Engineer: The target is a glutathione peroxidase from Bacteroidota: MSIYDFQIESLEGEKIDFSKYKGKKLLIVNTASECGYTPQYADLQELHENFGDQIEILGFPANNFGGQEPGSNQEIAQFCEKNYGVSFQMFAKINAIGPKQHPLYKLLKEKTGKEPNWNFCKYLVSEDGEEISFYPSSVNPGEIAEKL

The starting binder is a nanobody: QVQLVESGGGLVQAGGSLRLSCAVSGRTNLISIVGWFRQAPGKEREFVAGIKWSKGTTYVADSAKGRFTISRDNAKNSVYLQMDSLKPEDTALYYCAARKLFRRDDVSSPEAYDYWGQGTQVTVSS

The predicted pose of the binder on its target:
């Protein structure tokens, strides 16, 4: 199963077909609204604005870590827009780990041997989907920008 | 590296106008904000106005609101400060400054700006 075979619901309820991401790097981030790392949204937005021709940012809200994403999808959308002006793609809340782990995160774990252990972990996916790197929460988006 | 070159300063009578220019060169895709600061003799350097390089969102200090307008020209890699209704208290050395991406400091904080021009003098006579 390829990462490009997924169709995943956006934060607003639209089905997003991942086949459109072929040819661009992807940065897949599990997010939360009530985390000490939540200010990374600002860095992710700057990455989107300045490097969007090379990389797509895909944000996946998850409540798995410290209960720090308790809100509804509508509340998350309002938070992202109001506090950080987020314009990169956000998805409906998912499970990043556990028995109900979303199939995308299961695939990412299978390909890297790693799964998130906290909010704002990141997977960087190559343009052809064949190489995937995992970055823990403490790696800021600016450090990833240095690799582009 | 990013380089900033200011121009457009000079002597003007109160009520008059000046337009400052800042030519930005080098690795401009690493810049978050270009801002104007000013420093009068014996005073701290203060924020005047700023503009997001990527989106053009503007920030204007309260002392300048309604009188000063910041803008940019993407084709010329330039940022402009249009100063209208000038007052003697606007007399200062005006600096163009640029902040790198991935800063979380307040836009008005000069310590967050990584690149500075040499400054251009604005003198407003009564």

Where do they meet?

Analyst: On a mostly helical, acid-rich patch of the target: P39, Q40, D43, E46, L47, E49, N50, F51, G142, A145 and E146, plus loop residues D53, Q54 and N140. The nanobody, numbered sequentially, reaches it through S32 in CDR1, S54 and K55 in CDR2, and L101, F102 and R104 in CDR3. All structures and binding effects here are computed, not measured.

Engineer: What does S54A do in the binder's CDR2?

Analyst: It is predicted to boost binding, and becomes the current lead. Serine hydrogen-bonds to the target's E49, whereas alanine rests against it. Such a bond may be worth little when water can supply the same thing.

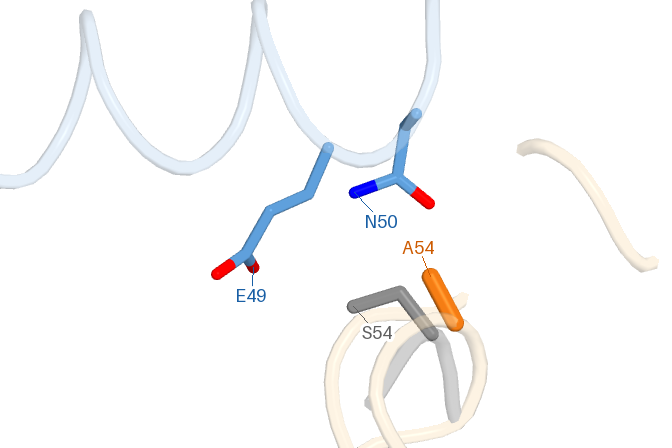
S54A beside target E49 and N50, with the old side chain gray, the new one orange and target residues blue. Dashes in these pictures mark polar contacts in a single prediction; the description keeps to bonds found in a majority of the models.

Engineer: And A54L at the same spot?

Analyst: That candidate is predicted to bind more weakly, so alanine stays. Despite its size, leucine only grazes target E49 and N50, which suggests it cannot settle where the methyl group fits.

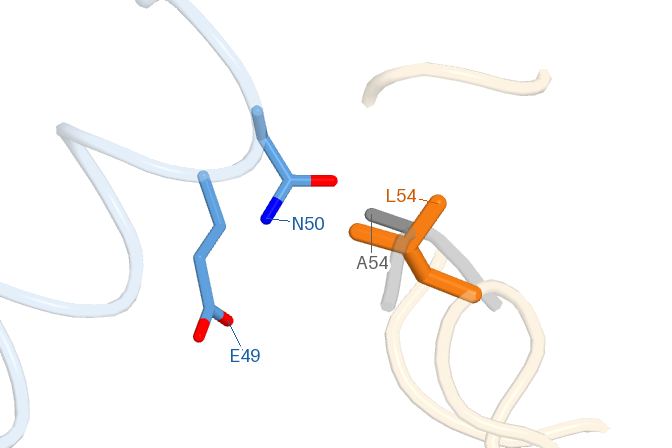
A54L near target E49 and N50.

Engineer: What about R104E in CDR3?

Analyst: Predicted affinity decreases sharply. In the current lead, arginine lies against target P39, forms a salt bridge with D43 and hydrogen-bonds to N140. With glutamate, no reliable pose emerges, plausibly because one negative charge now faces another.

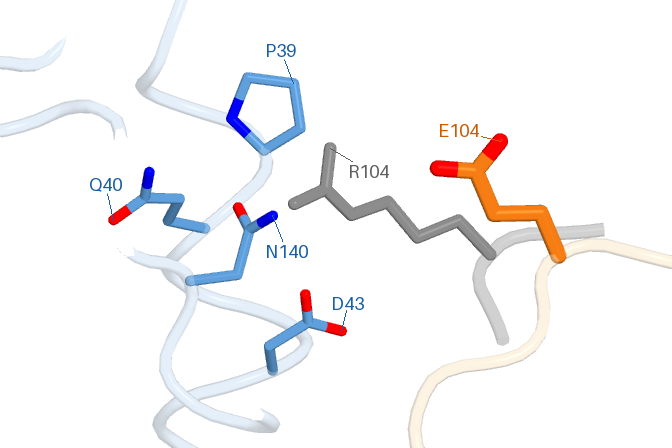
R104E with target P39, Q40, D43 and N140.

Engineer: How does K52M in CDR2 fare?

Analyst: It scores below the current lead. Lysine forms a salt bridge with target E49, while uncharged methionine finds no lasting contact, and the nanobody shifts. Binder R27 and K100 gain polar contacts with target E146, and binder L30 meets target F51. But binder S32 loses its hydrogen bond to target E46, and binder A54 and K55 leave E49. The salt bridge seems to hold the pose in place.

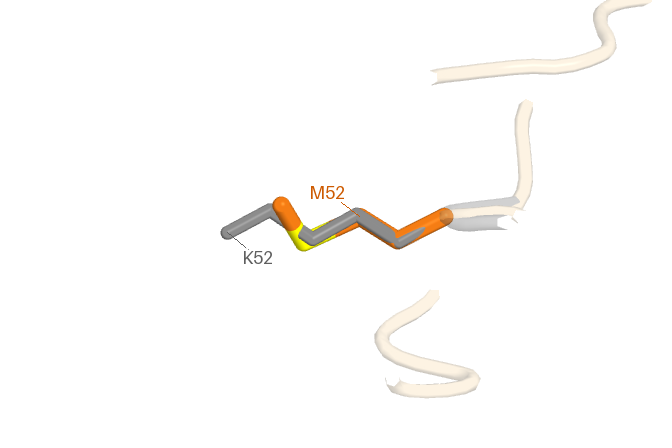
K52M, with the old binder laid onto the new pose and no target residue close enough to draw.

Engineer: What happens with F102W in CDR3?

Analyst: It is a poorer predicted binder. Phenylalanine nestles among target D43, E46, L47, G142 and A145, with its backbone hydrogen-bonded to E46. Tryptophan yields no dependable pose, perhaps because its double ring is too bulky for that space.

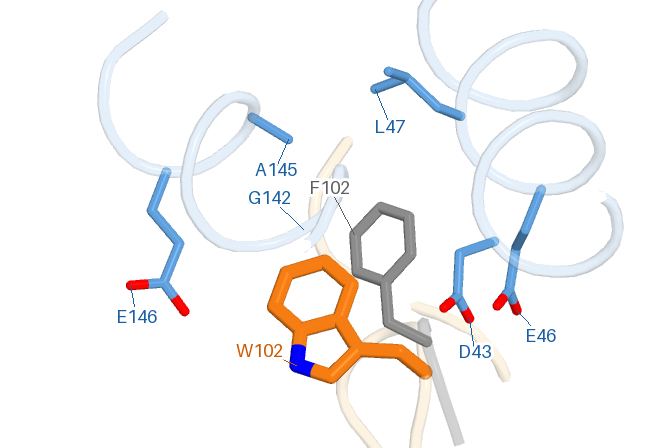
F102W among target D43, E46, L47, G142 and A145.

Engineer: And F102Y?

Analyst: This swap is predicted to diminish binding greatly. Tyrosine adds only a hydroxyl, yet the placement becomes uncertain. That polar tip may lack room or a partner near target L47 and A145, where phenylalanine's ring fits.

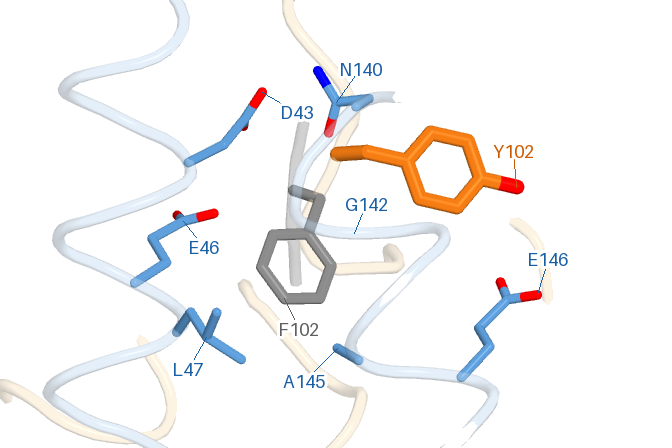
F102Y among target D43, E46, L47, G142 and A145.

Engineer: What does L101K do next door?

Analyst: The candidate is predicted to bind far more weakly. Leucine lies across target E46, N50 and F51, and lysine gives no trustworthy pose. Even on an acidic target, this position appears to need nonpolar packing more than positive charge.

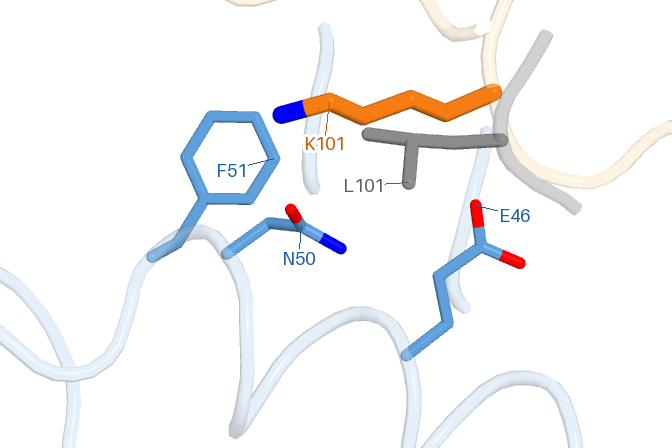
L101K beside target E46, N50 and F51.

Engineer: How about N29R in CDR1?

Analyst: Predicted affinity increases, and the swap joins S54A in the current lead. Asparagine only brushes target N50. Arginine packs against F51, forms a salt bridge with D53 and makes hydrogen bonds with N50 involving each residue's backbone. Binder I31 also gains a backbone hydrogen bond to N50. A long side chain with a charged tip seems suited to an aromatic ring with an acid nearby.

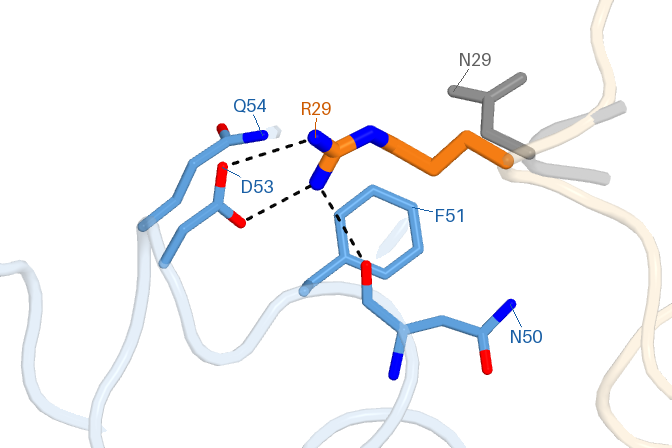
N29R with target N50, F51, D53 and Q54.

Engineer: And S32R in the same loop?

Analyst: It scores far below the current lead. Serine hydrogen-bonds to target E46, whereas arginine leaves the complex without a convincing pose. The charges are complementary, so crowding is the likelier problem.

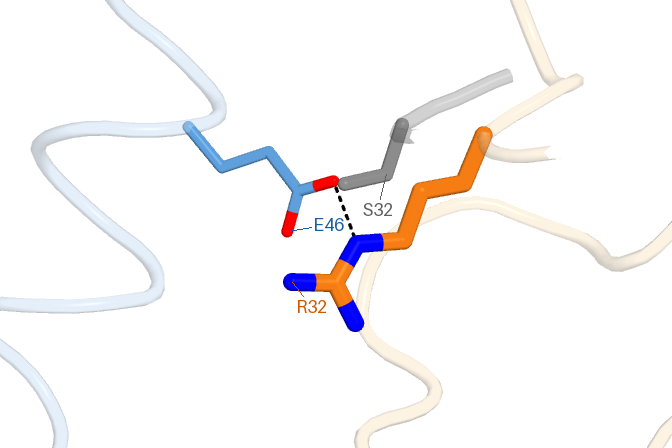
S32R beside target E46.

Engineer: Back in CDR2, what does A54Q do?

Analyst: It is predicted to diminish binding. Alanine now touches both E49 and N50 on the target, but glutamine keeps only N50. Binder R29 and I31 also lose their backbone hydrogen bonds to N50, so the longer side chain may disturb how CDR1 sits.

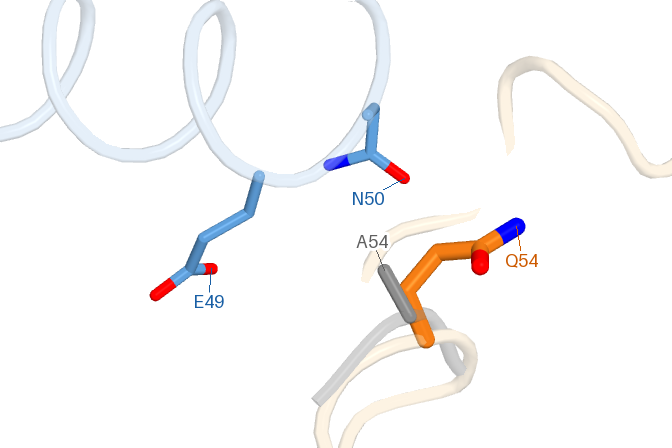
A54Q near target E49 and N50.

Engineer: What about A54K?

Analyst: That candidate is a poorer predicted binder. Lysine gives up alanine's packing, forms no salt bridge with target E49 and merely skims N50. The same two CDR1 backbone bonds disappear. Taken together, the variants suggest that this position suits something small and nonpolar.

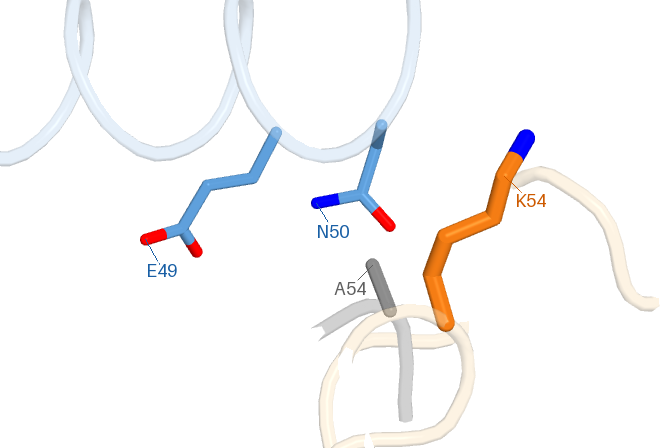
A54K near target E49 and N50.

Engineer: How does L30F in CDR1 compare?

Analyst: It is predicted to bind more tightly, and is carried into the current lead with R29 and A54. Leucine hardly reaches target F51, while phenylalanine packs against F51, A145 and E146. The broader ring probably covers surface that leucine leaves open.

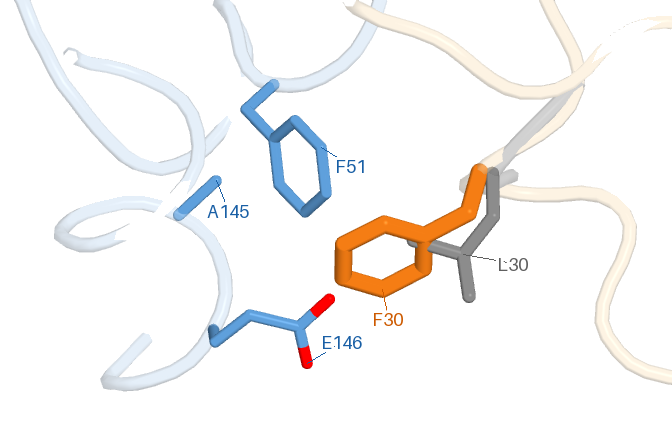
L30F with target F51, A145 and E146.

Engineer: What does R29S do?

Analyst: Predicted affinity decreases. Serine makes only glancing contact with target N50 and F51, losing arginine's hydrogen bonds and its salt bridge to target D53. It apparently lacks both the reach and the charge.

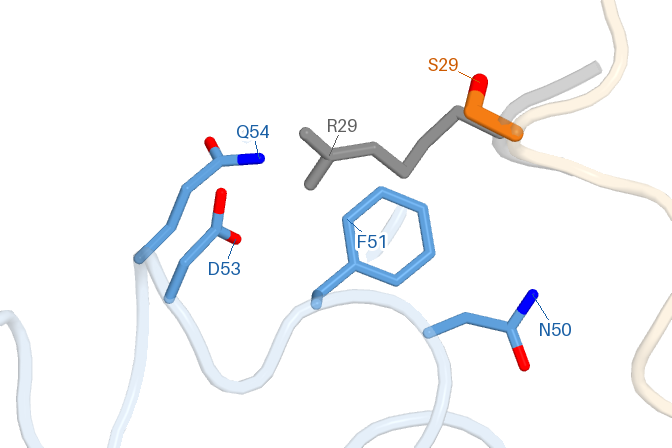
R29S with target N50, F51, D53 and Q54.

Engineer: And W53V in the binder's CDR2?

Analyst: It scores below the current lead. Neither tryptophan nor valine touches the target consistently, so the contacts do not explain this. Tryptophan might support the loop's shape, but that is conjecture.

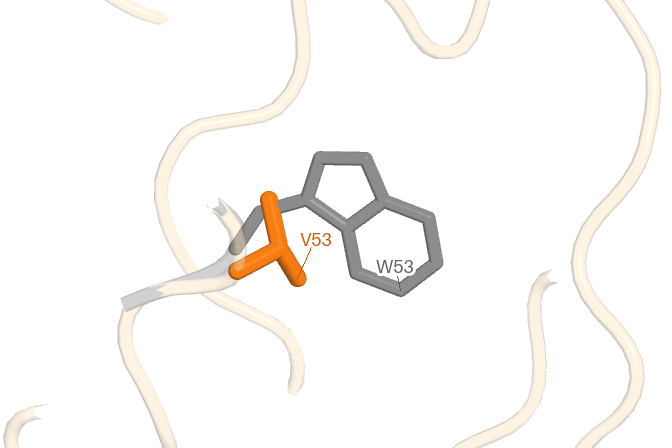
W53V, with no target residue close enough to draw.

Engineer: What about F102L in CDR3?

Analyst: This is a much poorer predicted binder. Leucine keeps the backbone hydrogen bond to target E46 and still touches D43 and G142, but loses the packing on E46, L47 and A145. With tryptophan and tyrosine also falling short, the site seems to select for phenylalanine's particular size and nonpolar ring.

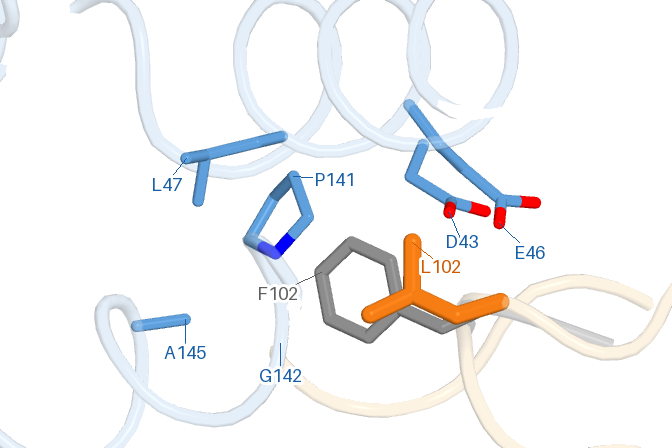
F102L among target D43, E46, L47, G142 and A145.

Engineer: What if R29N restores the original residue?

Analyst: The swap is predicted to diminish binding. Asparagine's backbone still hydrogen-bonds to target N50, but the other bond to N50, the F51 packing and the D53 salt bridge all go. That points to arginine's side chain as the source of its advantage.

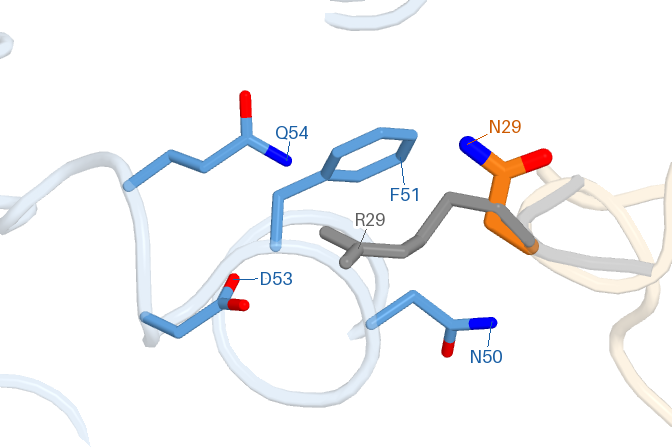
R29N with target N50, F51, D53 and Q54.

Engineer: How does L101K behave with R29 and F30 in place?

Analyst: Predicted affinity again decreases steeply. Leucine's packing on target E46, N50 and F51 gives way to an uncertain pose, so the CDR1 swaps do not appear to compensate.

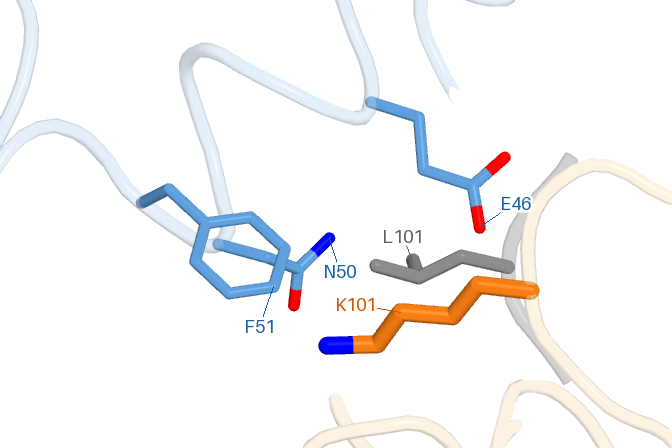
L101K beside target E46, N50 and F51.

Engineer: Which design comes out on top?

Analyst: The one carrying N29R/L30F/S54A. It is predicted to bind far more tightly than the starting nanobody, with moderate confidence in the modelled interface.

Its sequence is: QVQLVESGGGLVQAGGSLRLSCAVSGRTRFISIVGWFRQAPGKEREFVAGIKWAKGTTYVADSAKGRFTISRDNAKNSVYLQMDSLKPEDTALYYCAARKLFRRDDVSSPEAYDYWGQGTQVTVSS

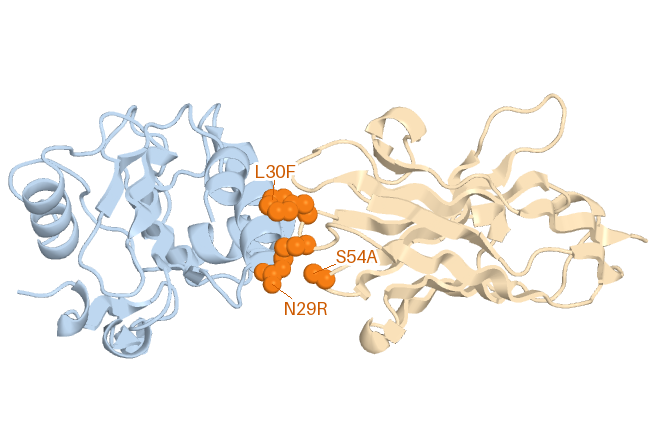
The whole final complex, with the target pale blue, the binder pale orange and the side chains that differ from the start as orange spheres.

Engineer: So what does this target want from a binder?

Analyst: The predictions favor a closely fitted nonpolar center with positive charges around it. At the center, binder F102 fills the space by target L47, G142 and A145, binder L101 covers target E46, N50 and F51, and binder F30 extends the packing to E146. Around them, binder R29, K52 and R104 pair with target D53, E49 and D43, respectively. Small residues suit the close approaches: serine at binder position 32 for its hydrogen bond to target E46, and alanine at 54 against E49 and N50. Binder W53 is worth keeping despite having no steady contact.

The predictions disfavor removing or reversing those positive charges, enlarging positions 32 or 54, and replacing F102, even with another aromatic. They also argue against adding positive charge simply because the target is acidic: at binder positions 32, 54 and 101, fit appears to matter more.